Target, a cyclophilin-like fold protein from Streptomyces: MKVALRVGDTTTQATLTDNATARAFATTLPVTVEMSDMLERELYGALPEPLPVAEKNRQTDYQAGQLVYWPPGPGLAVYYKHAGPPVPAPGMVVLGTIDGGLDAFTGHDGTAKVTIDRTG

Starting binder, a nanobody: QVQLVESGGGLVQPGRSLRLSCAASGYNFNIYLMAWYRQAPGKQRELVASIFMGDITNYADSVKGRFTISRDNGKNTVYLQMNSLKPEDTAVYYCNVNGKKYWGQGTQVTVSS

Modelled complex:
């Protein structure tokens, strides 16, 4: 399943992973998340409602370009860089991968609105 | 402009305690992560403790069990309770928000006989 991420004047696309959390996330779209840059590596913002999580799918590893769900927030993150301190256990659930254009998520000094919607 | 104001440092004997405070202002983003770093003379600034969302904490191995980070819930203030202080804890302590490159003047902690 493909989704579009709109940040300012730029739109990128992501491909969602086939897991229960990502499927539930898709049912909430469209969504706008007020994100803030953290650690010079990710944009993070709160979701209005928690998503279902299978604990076996939580992981501390990530790659630049991943869209992830952070259960304790509950929150959504876009990783644009792999840097800084490790993600604490038990970690997060990968929702998908951004197909390109990661520069759109860099350089935000204030809150950035990220709107996510299905492409088709 | 983002401003970070650290306080609570001082000169203390080994084994004593200090409580550091830091207030953030002038920011135009949501603060999810607050942290304390320290820098001793001739060394790089290093992470001491962090707190995410008010409850999820992380500590450098050298301070585990002695230091406690906490945050005013929903507020812009972070604290570091430092117990059982050792000479190697001597440094300028800086707070940080969201892991970004904003720094205040810091507060000096000196642990000496």

The target site includes strand residues Ser36, Asp37, Met38, Tyr44, Gly45 and Trp70, with loops carrying Leu39, Pro72, Pro85, Pro88 and Asp109 to Thr111. The nanobody meets it with all three binding loops, CDR1, CDR2 and CDR3. Numbering is sequential along each chain, not an antibody scheme, and residues below are the binder's unless marked as the target's. All structures and binding effects here come from computation, not from experiment.

Q: What do F52Y in CDR2 and G99R in CDR3 do to the starting design?

A: Predicted binding is greatly reduced. Phe52 rests against target Met38, Tyr44 and Trp70, while Gly99 grazes target Leu39 and Glu40. The variant cannot be placed reliably, so its contacts are unknown. The added hydroxyl or the bulky arginine may fit this arrangement poorly.

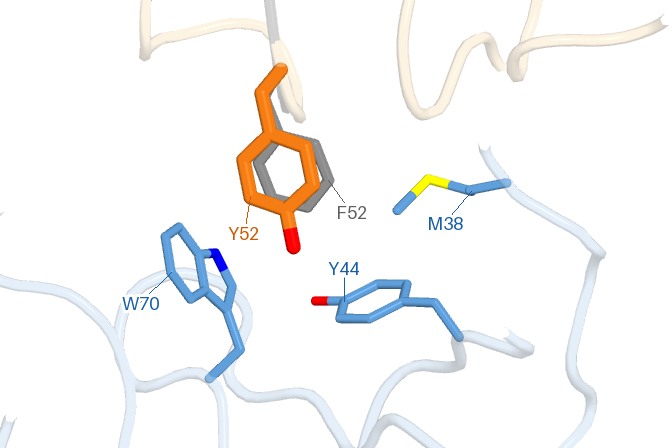
F52Y laid onto the earlier pose, with the old side chain gray, the new one orange, and target Met38, Tyr44 and Trp70 blue. Dashes in these pictures mark polar contacts in a single prediction; a bond that most other predictions lack is treated as absent in the text.

Q: What about N28D and N30A in CDR1, with Y102E in CDR3?

A: They bring a large predicted loss, with no dependable pose. Originally, the backbones of Asn28 and Asn30 hydrogen-bond to target Thr111 and Ser36 respectively, and Tyr102 brushes target Asp109. That aspartate might repel the new negative charges, though no change is tested alone.

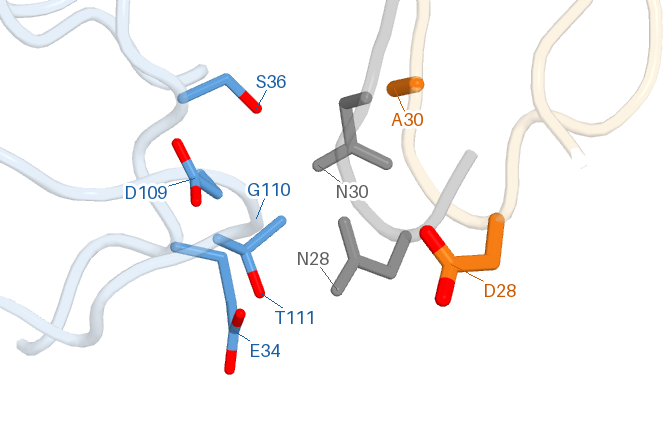
N30A and N28D with target Glu34, Ser36 and Asp109 to Thr111.

Q: How do N30L and L33V, both in CDR1, fare?

A: The variant is far less likely to bind, by the model, and its placement is uncertain. Leucine removes a polar side chain beside the backbone bond to target Ser36, while valine shortens the side chain lying against target Leu39. Either could be responsible.

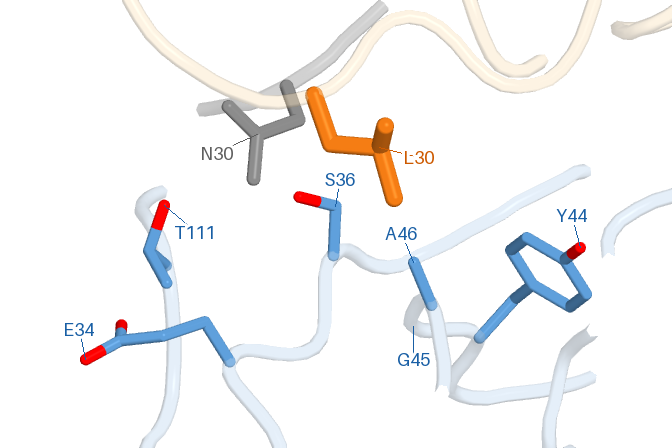
N30L laid onto the earlier pose, with target Ser36, Tyr44 and Thr111.

Q: What happens with Y32F in CDR1?

A: Predicted binding is essentially unchanged, and the starting design remains the running best. Both rings lie against target Met38 and Tyr44, with phenylalanine trading target Ser36 for Gly45. The hydroxyl appears dispensable.

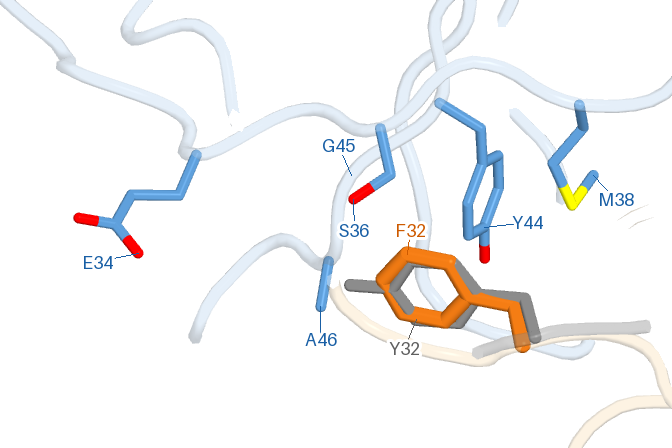
Y32F with target Ser36, Met38, Tyr44 and Gly45.

Q: What comes of F29L in CDR1 with I56L in CDR2?

A: Predicted binding is much weaker. Phe29 sits against target Gly110 and Ile56 against target Pro72, but the variant finds no convincing position. Both replacements are hydrophobic, which suggests that shape matters at one or both positions.

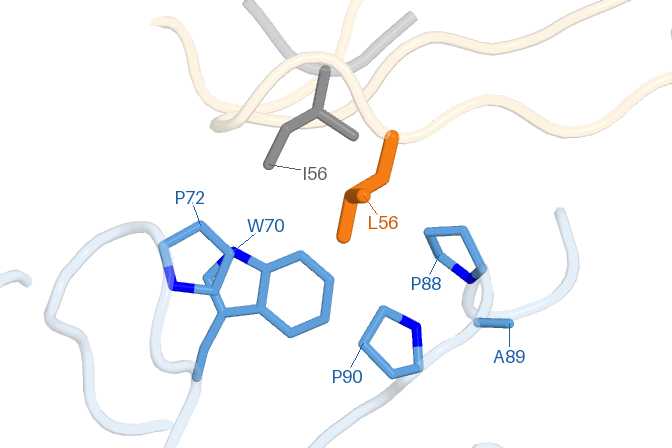
I56L with target Trp70, Pro72 and Pro88.

Q: And F29G by itself?

A: Predicted binding is reduced. Glycine gives up the ring's contact with target Gly110 and only skims target Ser36 and Thr111. In the starting pose, that ring probably helps support CDR1.

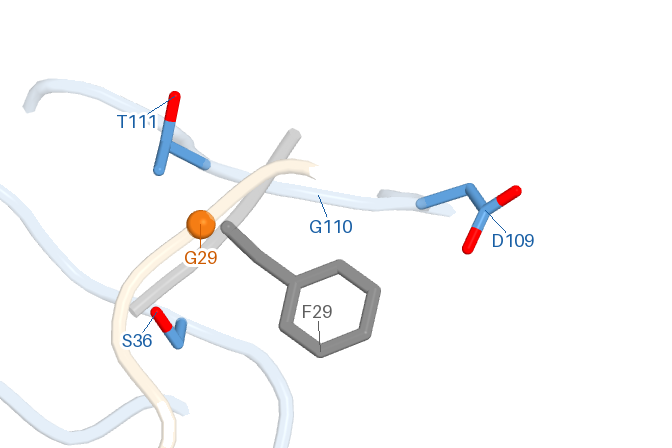
F29G with target Ser36, Gly110 and Thr111.

Q: What does M53P do in CDR2?

A: Predicted binding is improved, making this the running best. Met53 hardly reaches target Tyr44 and Gly73, whereas Pro53 nestles against target Met38 and Tyr44, and its backbone hydrogen-bonds to target Trp70. Proline's rigidity may hold the loop in a suitable shape.

The pose also shifts. Ile31 now meets target Tyr44, Gly45 and Ala46, while Asn28 and Asn30 lose their backbone bonds and Phe29 leaves target Gly110.

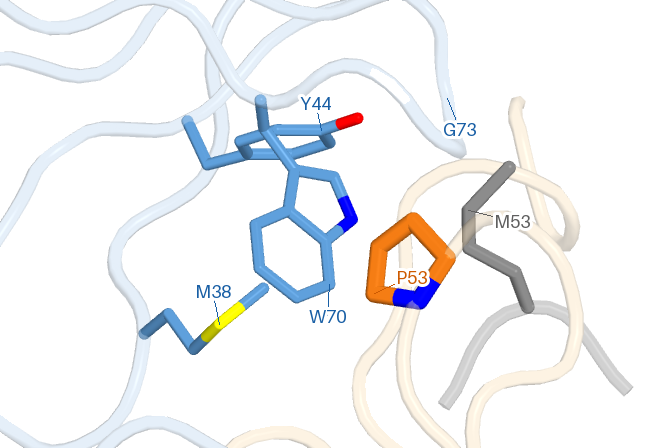
M53P with target Met38, Tyr44, Trp70 and Gly73.

Q: With Pro53 in place, what do Y32W, F52W and G54S do?

A: The result is a large predicted loss. Trp32 gains contact with target Met38 and Tyr44, hydrogen-bonding to the latter's backbone. Trp52 keeps target Pro88 and adds target Met38 and Leu39, and Ser54 bonds to the backbone of target Pro72. These gains do not explain the outcome. The pose shifts and Ile31 loses its contacts, so the larger side chains may force a poorer overall fit.

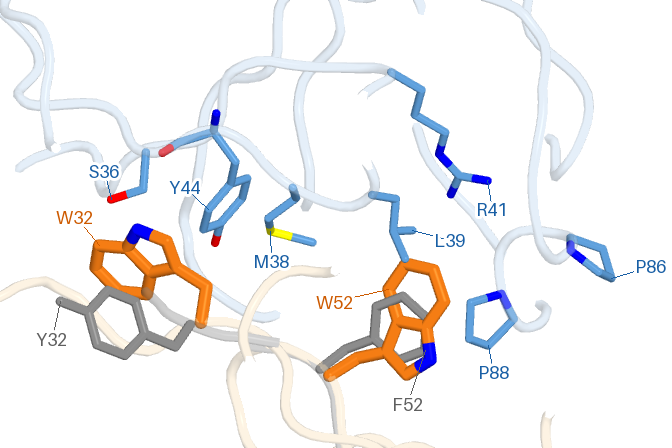
F52W and Y32W with target Met38, Leu39, Tyr44 and Pro88.

Q: How does N98Y in CDR3 fare?

A: Predicted binding is far weaker, and no reliable pose emerges. Asn98 lies against target Asp37 and Met38 and hydrogen-bonds to target Ser36 and the backbones of target Asp37 and Leu39. Tyrosine is probably too large for this close, polar fit.

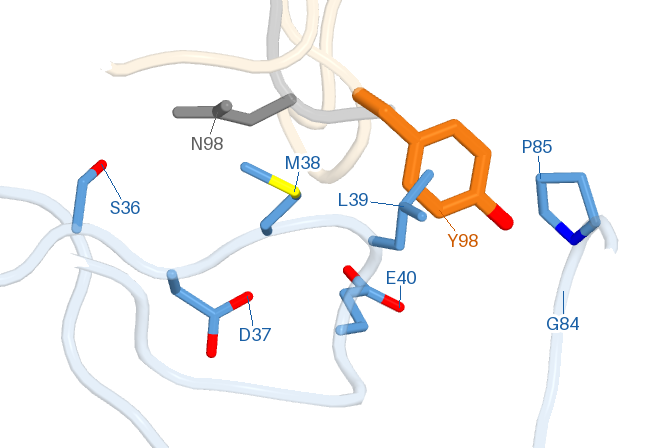
N98Y laid onto the earlier pose, with target Ser36 to Glu40.

Q: What happens when F29G is paired with I56V?

A: There is a predicted gain, and both join Pro53 in the running best. The smaller Val56 keeps isoleucine's contacts with target Trp70, Pro72 and Pro88. The pose shifts again: Asn30 regains its bond to target Ser36, and Tyr32 takes over target Tyr44 and Gly45 from Ile31.

Unlike in the starting design, Phe29 has no stable contact to lose, which may be why glycine is now acceptable. Neither change can be credited alone.

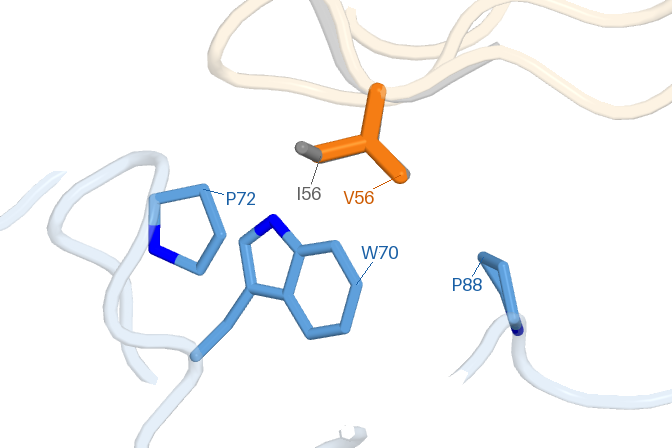
I56V with target Trp70, Pro72 and Pro88.

Q: What about Y32F, F52Y and N58D together?

A: The variant is more likely to bind, by the model, and becomes the running best. Phe32 keeps tyrosine's contacts with target Ser36, Tyr44 and Gly45. In CDR2, Tyr52 adds target Trp70 while retaining target Pro88, and Asp58 reaches that proline where Asn58 had no lasting contact.

Fuller coverage of this ring-rich patch may explain the gain, though the changes are not separated. The earlier loss involving F52Y may therefore reflect G99R or the different pose.

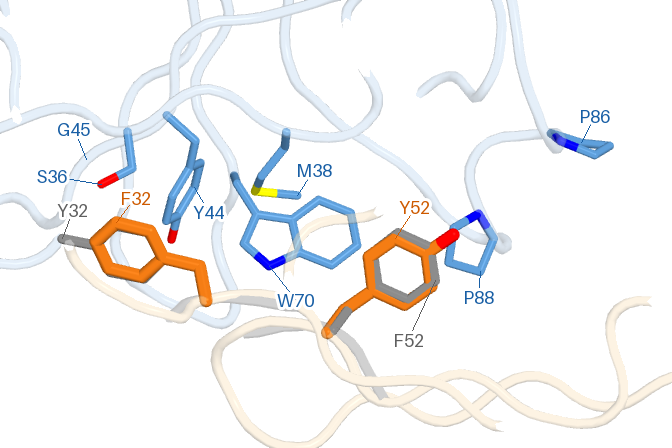
Y32F and F52Y with target Ser36, Tyr44, Gly45, Trp70 and Pro88.

Q: What does Y102H do in CDR3?

A: Predicted binding stays about level, so the change is not kept. Tyr102 only grazes target Asp109 and histidine makes no consistent contact, as suits a peripheral position.

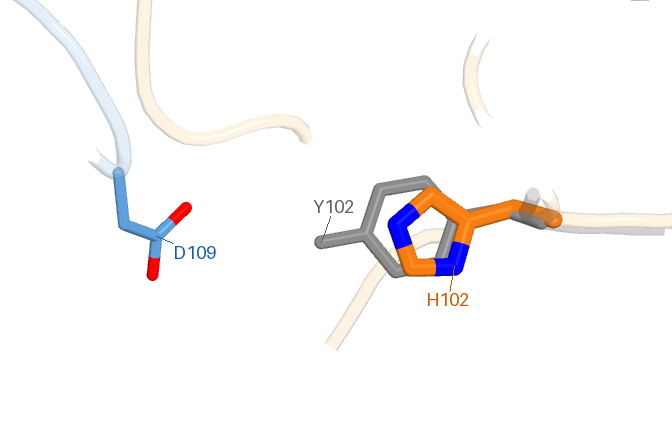
Y102H with target Asp109.

Q: How do N28T and G29F fare?

A: Predicted binding is about the same, and the running best stands. Thr28 loses asparagine's packing and backbone bond with target Gly110, while the restored Phe29 settles against that glycine. Lys100 also loses its salt bridge to target Asp37. The new contact may offset the losses, or all may matter little.

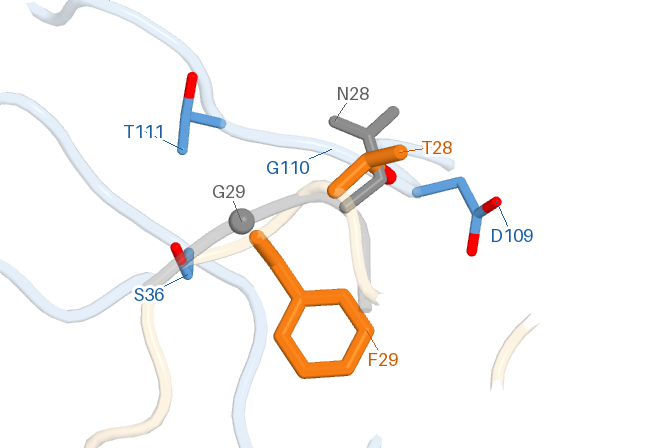
N28T and G29F with target Ser36 and Asp109 to Thr111.

Q: What comes of P53E with N98Y?

A: Predicted binding is sharply reduced, leaving the pose unresolved. Pro53 lies against target Tyr44 and Trp70, an aromatic surface that may suit a charged glutamate poorly. Asn98 touches target Met38 and pairs backbones with target Leu39. Since N98Y alone brings a large predicted loss in an earlier trial, the effect of P53E is unknown.

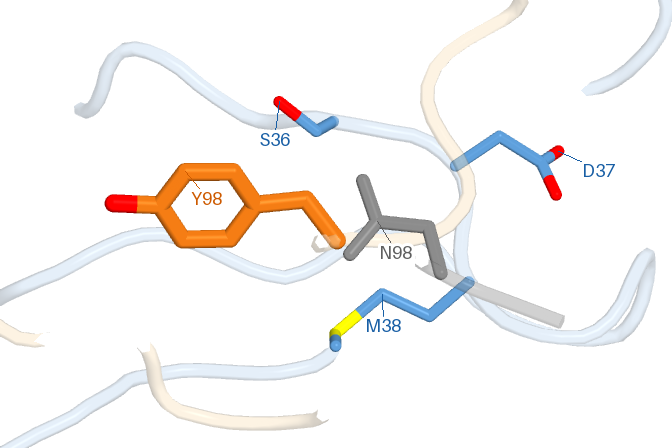
N98Y with target Ser36, Asp37 and Met38.

Q: What do G29K, F32T and V56T do?

A: Predicted binding is weaker. Lys29 finds no stable partner. Thr32 merely brushes target Met38, where the ring covered target Ser36, Tyr44 and Gly45. Thr56, shaped like valine but polar, keeps target Trp70 and Pro88 but loses target Pro72. Packing also lapses between Asn28 and target Gly110, and between Pro53 and target Trp70. Less nonpolar contact is a plausible shared cause.

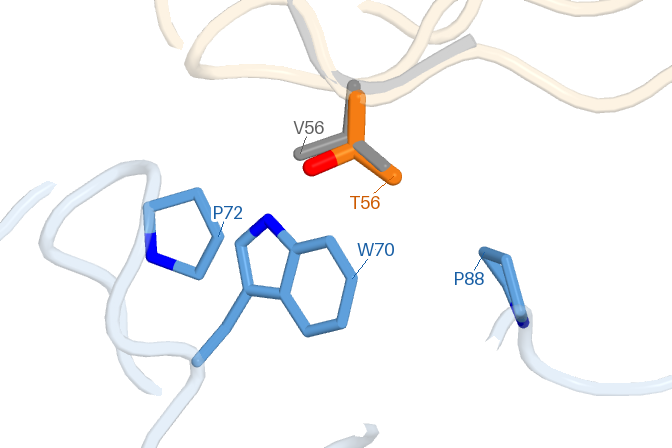
V56T with target Trp70, Pro72 and Pro88.

Q: What happens with N28H?

A: Predicted binding is roughly unchanged, and Asn28 stays. Histidine gives up the backbone bond and close contact with target Gly110, only skimming target Asp109 to Thr111. That attachment apparently contributes little.

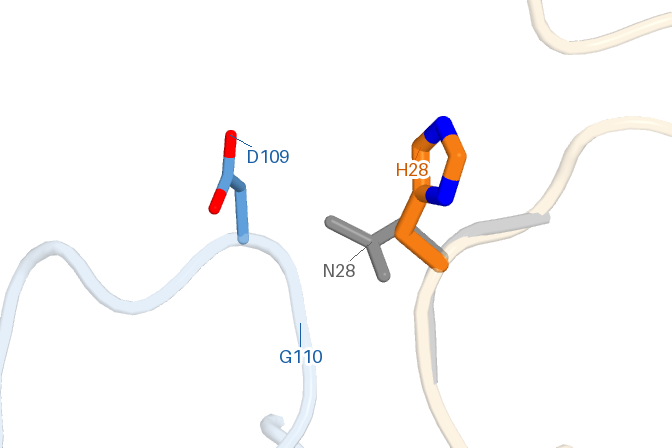
N28H with target Asp109 and Gly110.

The overall best design carries F29G, Y32F, F52Y, M53P, I56V and N58D. Its predicted binding is much stronger than the starting design's, and its interface is modelled with confidence.

Its sequence: QVQLVESGGGLVQPGRSLRLSCAASGYNGNIFLMAWYRQAPGKQRELVASIYPGDVTDYADSVKGRFTISRDNGKNTVYLQMNSLKPEDTAVYYCNVNGKKYWGQGTQVTVSS

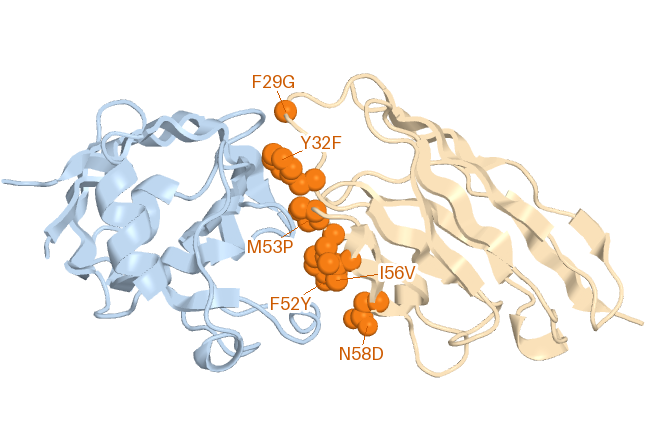
The whole final complex, with the target pale blue, the binder pale orange, and side chains that differ from the start as orange spheres.

Q: What does this target want from a binder?

A: The predictions favor rings and compact nonpolar side chains over the target's Tyr44, Trp70, Pro72 and Pro88. Pro53 has the clearest support, as the only change to give a predicted gain alone. Around it, the favored combination has phenylalanine or tyrosine at 32, tyrosine at 52, valine at 56 and aspartate at 58. Leu33 covers target Met38 and Leu39, framework Leu47 meets target Pro85, and the backbones of the small, polar Asn30 and Asn98 bond to target Ser36 and Leu39 respectively.

Positions 28 and 102 tolerate some variation, and the value of a ring at 29 seems to depend on the pose. The predictions argue against tyrosine at 98. Less certainly, because these come only in combinations, they also disfavor tryptophans at 32 and 52, threonines at 32 and 56, replacing Asn30, and adding negative charge near target Asp109.